Scientist: The target is an anti-sigma factor antagonist from Actinoplanes: MTTAPQWSAHVTEEGDTNTVALTGELDLLVADELTQLLITRLDRPGTVRVIADLTAVTFLDSAALGSLIVAYRHAQETGERFTLANPTRPVRRILDISGVYDILTDAA

The starting nanobody, numbered sequentially, is: QVQLQESGGGLVQAGGSLRLSCAASGTISSFDLIGWYRQAPGKERELVAGIVLSLLEKYADSVKSRFTISRDNAKNTVYLQMNSLKPEDTAVYYCAAILDIDSDEPYWGQGTQVTVSS

Co-folded model of the target and the binder:
């Protein structure tokens, strides 16, 4: 390995809440893996809520946004909560342009 | 270039219904965003309803449960079913689309007037 990975994830489980701290650039190249990671956390027995912590996410494109929306829809279908936390300024801009900031940060 | 053409506006009494249509000159399933905005006299244009990435429908709080966005991909048409109309729904309604949110290049229709009388 010659460089740091494009992205990484660190999962912290605390009771019925799983926090997935995401790092790096989230785009088409990682969208499928990101989706599977989030669905896996949502499907974990005893899970009520999954939080994607975006503090360290420096880039988000439409394909990766699609992965977050798929996780959100999955949570709605299973009666769980999926929310985003701490979007950086560039990520916030994409959430605002797409008009899903409120839904994904305050999902009910 | 994407061209959007609205139709279905008109005058309706409060409590009535209208269905707006937006015909697109492209394949609407490939648009990252497509939906409806409205602008009342003296007010800013506001989002009414939208379809995001073909994955999620969103609505303004003021129209939730009364309005329904839908699409017919075969006809390249997006609809807004407006029920239980109120005088405060009076506005010009615009169809709007973004092909690719990464490029942020919006397209707008010409608008269609909806007038709700008491």
């Amino acid at each position: 390995m010659t460089t740091a990975p494009q992205w990484s994830a660190h999962v912290t489980e605390e009771g019925d809440t799983n926090t997935v701290a995401l790092t790096g650039e989230l785009d088409l190249l990682v969208a499928d893996e990101l989706t599977q990671l989030l669905i896996t956390r949502l499907d974990r027995p005893g899970t009520v809520r999954v939080i994607a912590d975006l503090t360290a996410v420096t880039f988000l494109d439409s394909a990766a946004l699609g992965s977050l929306i798929v996780a959100y829809r999955h949570a709605q279908e299973t009666g769980e909560r999926f929310t985003l936390a701490n979007p950086t300024r560039p990520v916030r801009r994409i959430l605002d342009i797409s008009g899903v900031y409120d839904i994904l940060t305050d999902a009910a | 270039q994407v061209q959007l053409q609205e139709s279905g506006g008109g005058l309706v009494q409060a409590g009535g219904s209208l269905r707006l249509s937006c015909a697109a000159s492209g394949t609407i399933s490939s648009f990252d965003l497509i939906g409806w905005y409205r602008q009342a006299p003296g007010k800013e244009r506001e989002l009414v309803a939208g379809i995001v990435l073909s994955l999620l429908e969103k609505y303004a709080d003021s129209v939730k449960s009364r309005f329904t966005i839908s699409r017919d991909n075969a006809k390249n048409t997006v609809y807004l079913q407006m029920n239980s109309l109120k005088p405060e729904d009076t506005a010009v309604y615009y169809c709007a689309a973004i092909l690719d949110i990464d490029s942020d290049e919006p397209y707008w229709g010409q608008g269609t007037q909806v007038t709700v009388s008491s």

Colleague: All structures and outcomes here are computed predictions, untested by experiment.

Scientist: The first round changes the binder's L to P at position 55 and D to W at 100. L55, in CDR2, rests on target G66, I69 and V70, with a backbone hydrogen bond to R73; D100, in CDR3, grazes target S62. Tighter or looser?

Colleague: Much looser, by prediction, with no reliable pose. Proline may distort the loop, or tryptophan may not fit.

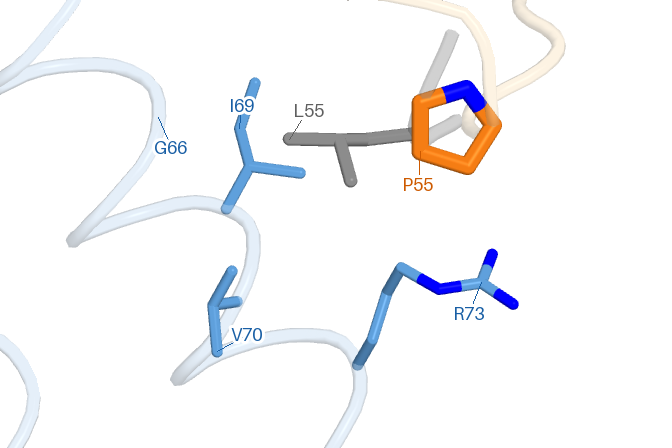
L to P at 55 beside target G66, I69, V70 and R73, with the old side chain gray, the new orange and the target blue. Here and below, any dashes link polar atoms that lie close in one sampled model; the discussion ignores those that don't recur across predictions.

Scientist: Next come L to E at 53 and D to S at 104. L53 touches target L65, while D104 meets target I97 and forms a salt bridge with R93. How well does that bind?

Colleague: Probably far less well, and the placement becomes uncertain. Putting charge against a leucine could be costly, as could losing the salt bridge.

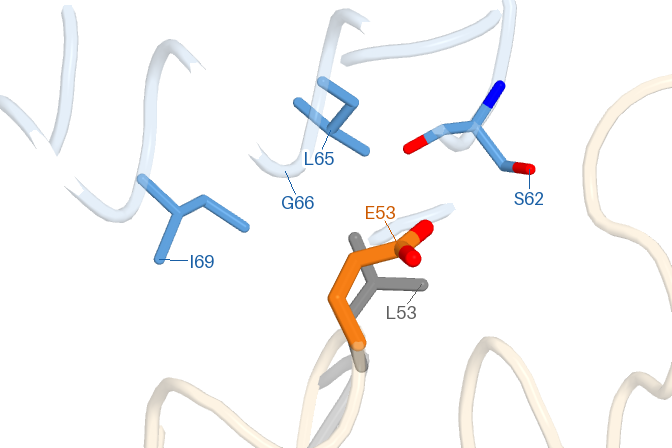
L to E at 53, with target S62, L65, G66 and I69.

Scientist: Take K to V at 58 and P to H at 106. K58 lies against target G99 and hydrogen-bonds to its backbone; P106 has no lasting contact. Is this worth synthesizing for tighter binding?

Colleague: Likely yes: predicted binding improves, making it the working design. V58 only brushes target G99 and V100, and H106 stays clear. Binder V52 gains target I69 and S98, and L56 gains I69, though L33 and I101 lose contacts. CDR2 may settle better without the long lysine, but neither substitution is isolated.

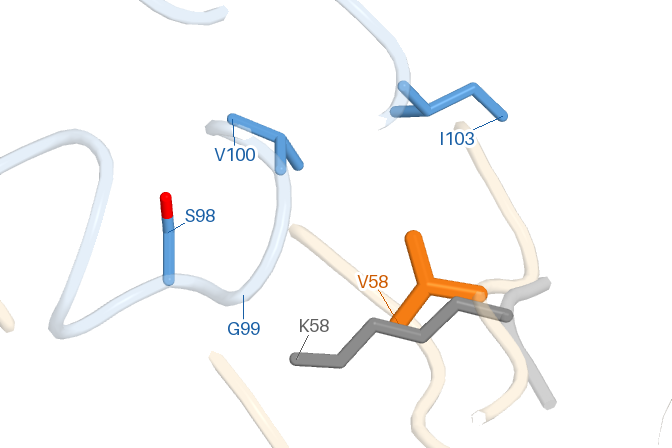
K to V at 58, with target S98, G99, V100 and I103.

Scientist: Then E to D at 57 and D to G at 102. E57 has no steady partner, and D102 presses against target D61, another acid. Would dropping this variant mean missing a better binder?

Colleague: Yes, it is predicted to bind better and becomes the working design. D57 grazes target I103, G102 makes no stable contact, and L55 loses its bond to target R73. Relief of charge repulsion is plausible, though both substitutions arrive together.

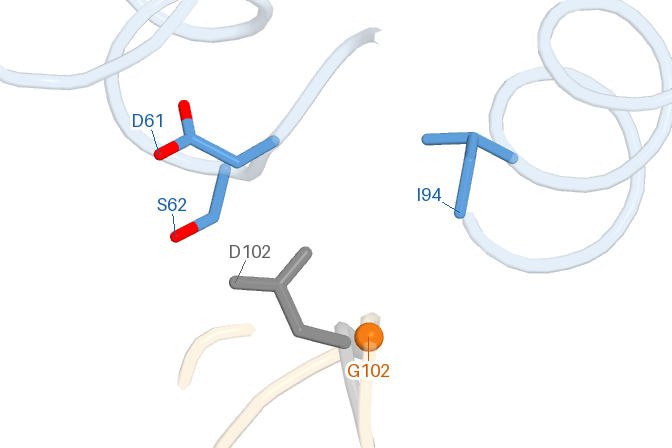
D to G at 102, with target D61, S62 and I94.

Scientist: What about D to N at 32, in CDR1, and L to E at 55? D32 hydrogen-bonds to target S62, and L55 covers target G66, I69 and V70. Does the grip weaken or strengthen?

Colleague: It weakens in the model, so neither is kept. N32 hardly reaches S62. E55 gains a salt bridge and a backbone hydrogen bond with target R73, but retains only I69 of its three partners. The new charge pair apparently cannot repay the lost packing and S62 bond.

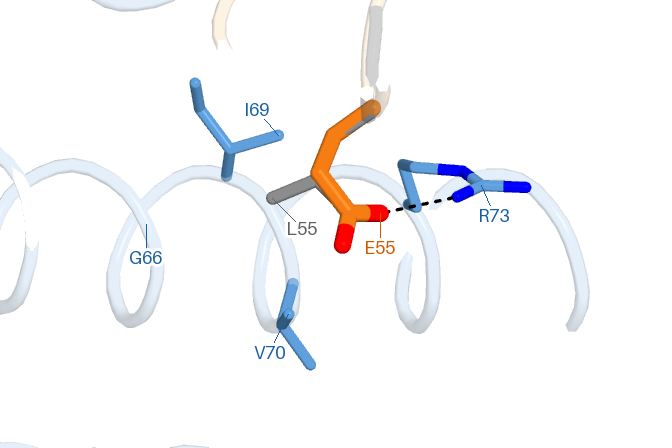
L to E at 55, with target G66, I69, V70 and R73.

Scientist: Now L to G at 55, on that same patch, with I to F at 98, where the binder just skims target I97. Tighter or looser?

Colleague: Predicted to be far looser, without a dependable pose. Glycine leaves no side chain to cover the target helix, and phenylalanine might add crowding.

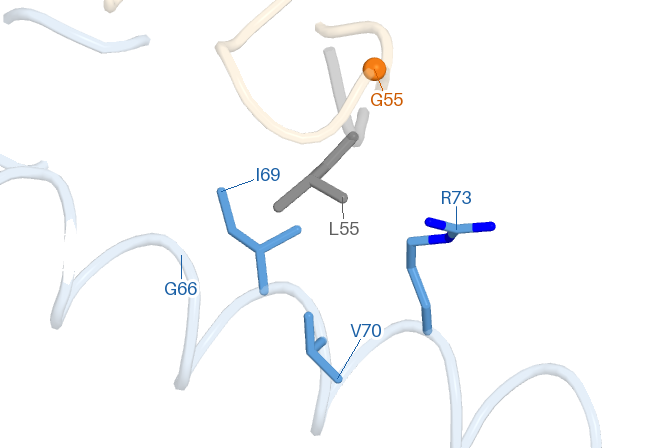
L to G at 55, overlaid on the earlier pose, with target G66, I69, V70 and R73.

Scientist: Consider V to S at 52 and I to V at 101. V52 sits against target I69, S98 and V100, and I101 against target I94, I97 and S98. How does binding fare?

Colleague: Probably much worse; the model finds no convincing arrangement. One side chain turns polar and the other shortens, so both may give up hydrophobic contact.

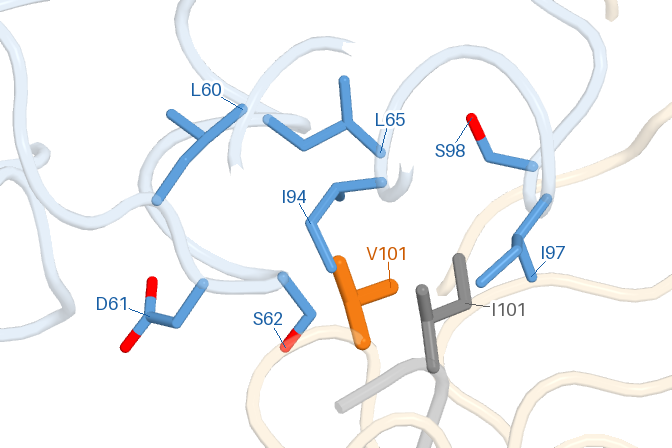
I to V at 101, with target L60, D61, S62, L65, I94, I97 and S98.

Scientist: This round has L to Y at 33 and L to R at 56. L33 lightly touches target I97 and S98; L56 leans on target I69 and Y72. Worth making?

Colleague: No, it probably binds far worse, and its position is unresolved. Arginine brings charge to a greasy patch near target R73, while tyrosine may be too large at 33.

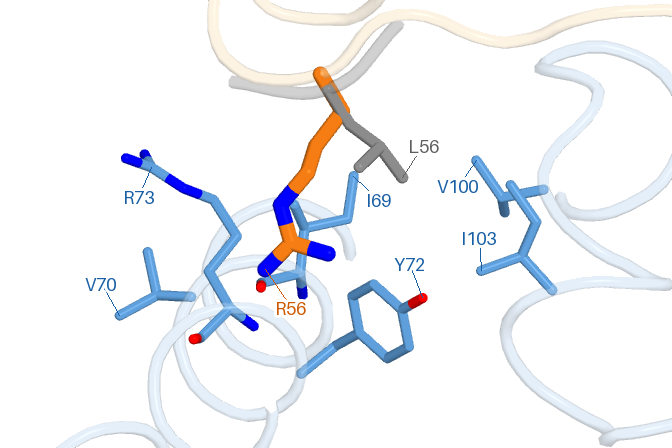
L to R at 56, overlaid on the earlier pose, with target I69, V70, Y72, R73, V100 and I103.

Scientist: Next are D to L at 32, which bonds to target S62, and V to M at 58, which contacts target G99. Would I miss anything by dropping it?

Colleague: No, predicted binding declines. L32 meets target S98 instead, and M58 spreads over target G99, V100 and I103, but binder L56 loses target I69 and I101 shifts from S98 toward D61 and S62. The missing hydrogen bond or that rearrangement may outweigh the added packing.

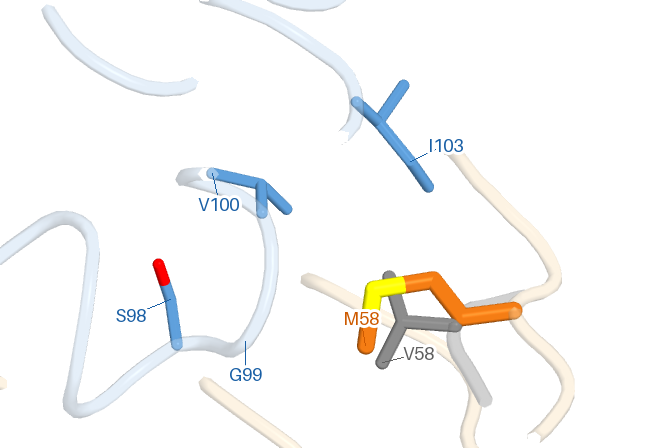
V to M at 58, with target S98, G99, V100 and I103.

Scientist: Suppose L to T at 33, lightly touching target I97 and S98, joins L to D at 56, against target I69 and Y72. Weaker or stronger?

Colleague: Much weaker in the prediction, with no trustworthy pose. Both charges at 56 accompany large losses, suggesting it needs a nonpolar residue, although 33 changes each time too.

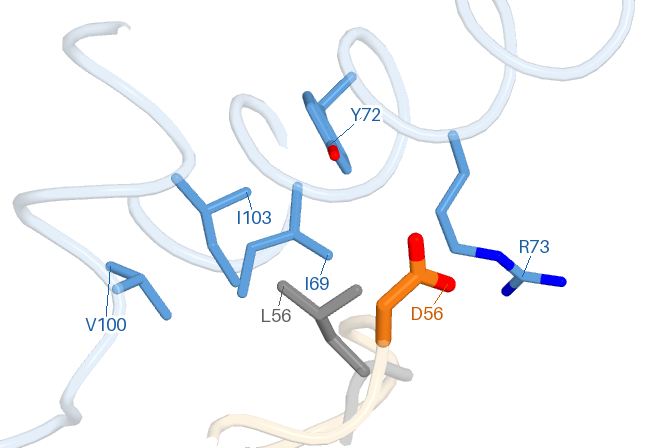
L to D at 56, overlaid on the earlier pose, with target I69, Y72, R73, V100 and I103.

Scientist: Then D to H at 100 and G to D at 102. D100 grazes target S62; G102 has no steady contact. Tighter or looser?

Colleague: Neither; predicted affinity is about level, and the working design stands. H100 has no regular partner, and D102 brushes target F59 and I94 rather than D61. An acid here seems tolerable when it avoids that carboxylate.

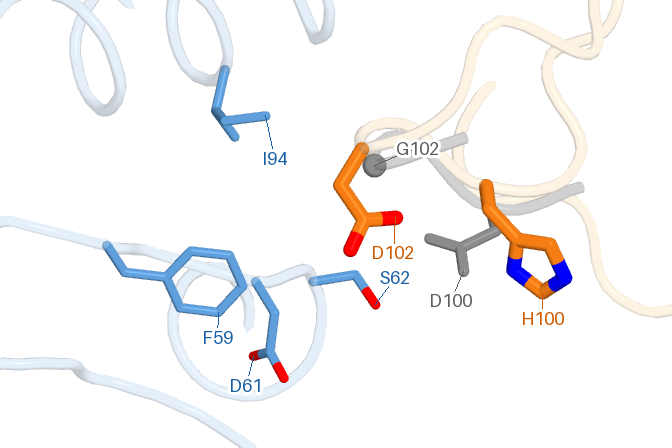
G to D at 102 and D to H at 100, with target F59, D61, S62 and I94.

Scientist: How well does it bind after D to Y at 57 and I to G at 101? D57 skims target I103, and I101 nestles against target I94, I97 and S98.

Colleague: Probably far less well, with no settled placement. Stripping away the side chain at 101 likely leaves that surface uncovered, though tyrosine could contribute.

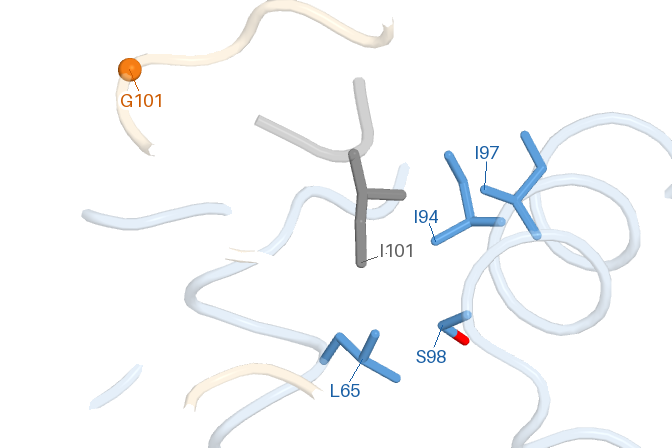
I to G at 101, overlaid on the earlier pose, with target L65, I94, I97 and S98.

Scientist: Now I to L at 101, against those same three residues, and G to L at 102, which has no steady partner. Worth synthesizing?

Colleague: Likely yes; it is predicted to bind better and becomes the working design. L101 keeps target I94 and S98, while L102 reaches target F59, D61 and I94. CDR3 may benefit from extending onto the target's loop, from a better fit at 101, or both.

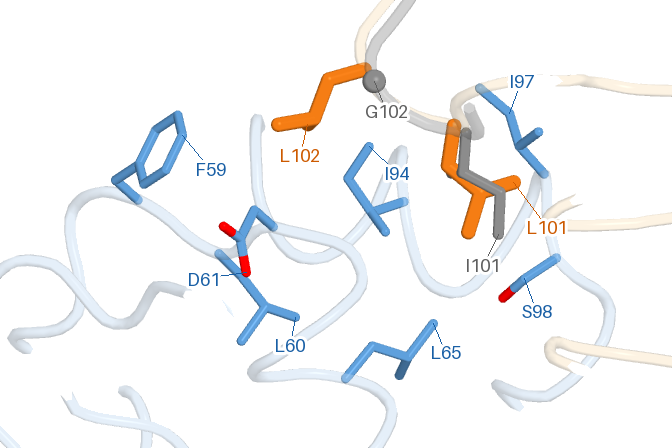
I to L at 101 and G to L at 102, with target F59, L60, D61, L65, I94, I97 and S98.

Scientist: Take L to I at both 55 and 56. L55 covers target G66, I69 and V70; L56 meets target I69 and Y72. Would skipping it cost me a better binder?

Colleague: No, it should bind about the same, so the leucines stay. Both isoleucines keep those partners, and I55 adds packing and a backbone bond with target R73, while V58 loses target I103. Similar size and hydrophobicity seem sufficient here.

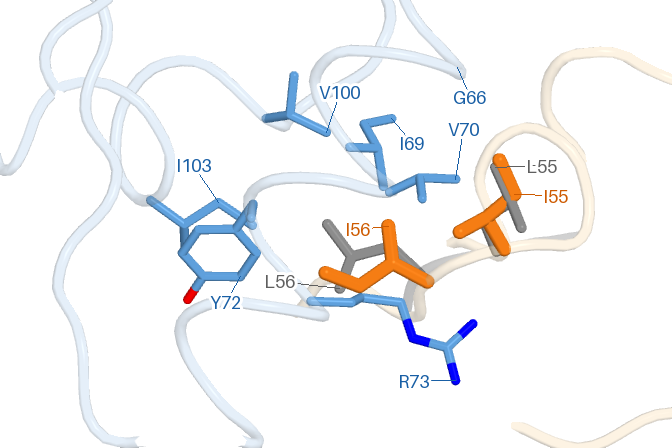
L to I at 55 and 56, with target G66, I69, V70, Y72, R73, V100 and I103.

Scientist: What do L to P at 99 and E to R at 105 do to the grip? Neither old residue consistently touches the target.

Colleague: The modelled grip is essentially unchanged, and neither is adopted. Both new residues also lack steady contacts, which probably explains the tolerance. L55 regains its backbone bond to target R73 without evident benefit.

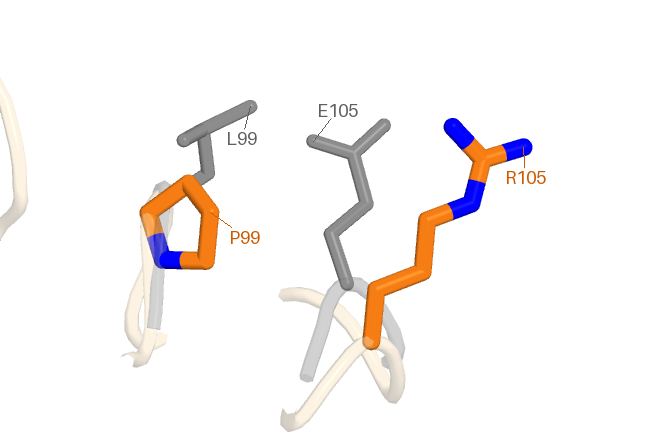
L to P at 99 and E to R at 105, with no target residue close enough to draw.

Scientist: Next, V to K at 58 and L to I at 101. V58 touches target G99 and I103; L101 touches target I94 and S98. Tighter or looser?

Colleague: Far looser, by prediction. K58 keeps both partners, I101 meets target S62, I94 and I97, and binder V52 loses target S98. These modest shifts hardly explain so large a drop. Still, it suggests that at least one of V58 and L101 matters.

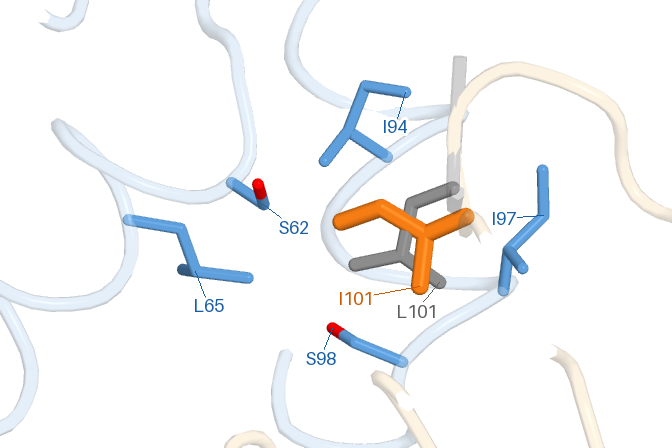
L to I at 101, with target S62, L65, I94, I97 and S98.

Scientist: And D to E at 57 with L to N at 102? D57 now has no steady contact, while L102 rests on target F59, D61 and I94. How well does that bind?

Colleague: Probably about as well as before, so the working design stays. E57 remains uninvolved. N102 loses I94 but keeps F59 and D61 and hydrogen-bonds to the backbone of target L60, perhaps trading packing for a polar contact.

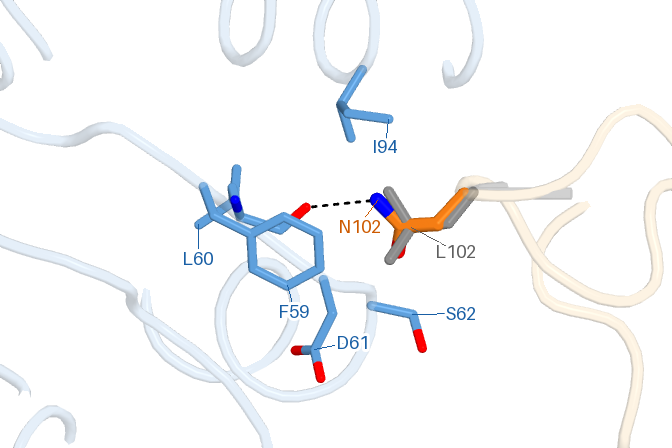
L to N at 102, with target F59, L60, D61, S62 and I94.

Scientist: Which design comes out best overall?

Colleague: The one carrying E to D at 57, K to V at 58, I to L at 101, D to L at 102 and P to H at 106. It is predicted to bind far better than the start, with a confidently modelled interface: QVQLQESGGGLVQAGGSLRLSCAASGTISSFDLIGWYRQAPGKERELVAGIVLSLLDVYADSVKSRFTISRDNAKNTVYLQMNSLKPEDTAVYYCAAILDLLSDEHYWGQGTQVTVSS

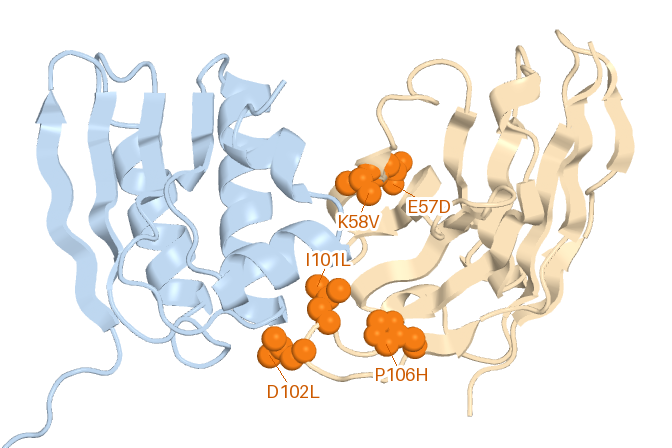
The final complex, with the target pale blue, the binder pale orange and side chains that differ from the start as orange spheres.

Scientist: So what does this target want from a binder?

Colleague: The predictions favor aliphatic side chains against its helices. In CDR2, that means V52 on target I69, S98 and V100, L53 on S62 and L65, leucine or isoleucine at 55 and 56 across G66, I69, V70 and Y72, and V58 beside G99 and I103. In CDR3, they favor L101 on target I94 and S98, with leucine or asparagine at 102 reaching F59 and D61. Binder D32 seems worth keeping, while 99 and 105 look tolerant.

Substitutions come in pairs, so individual blame is uncertain, but the predictions discourage charge at 53, 55, 56 and 58, serine at 52, proline or glycine at 55, shrinking 101, and pressing an acid against target D61.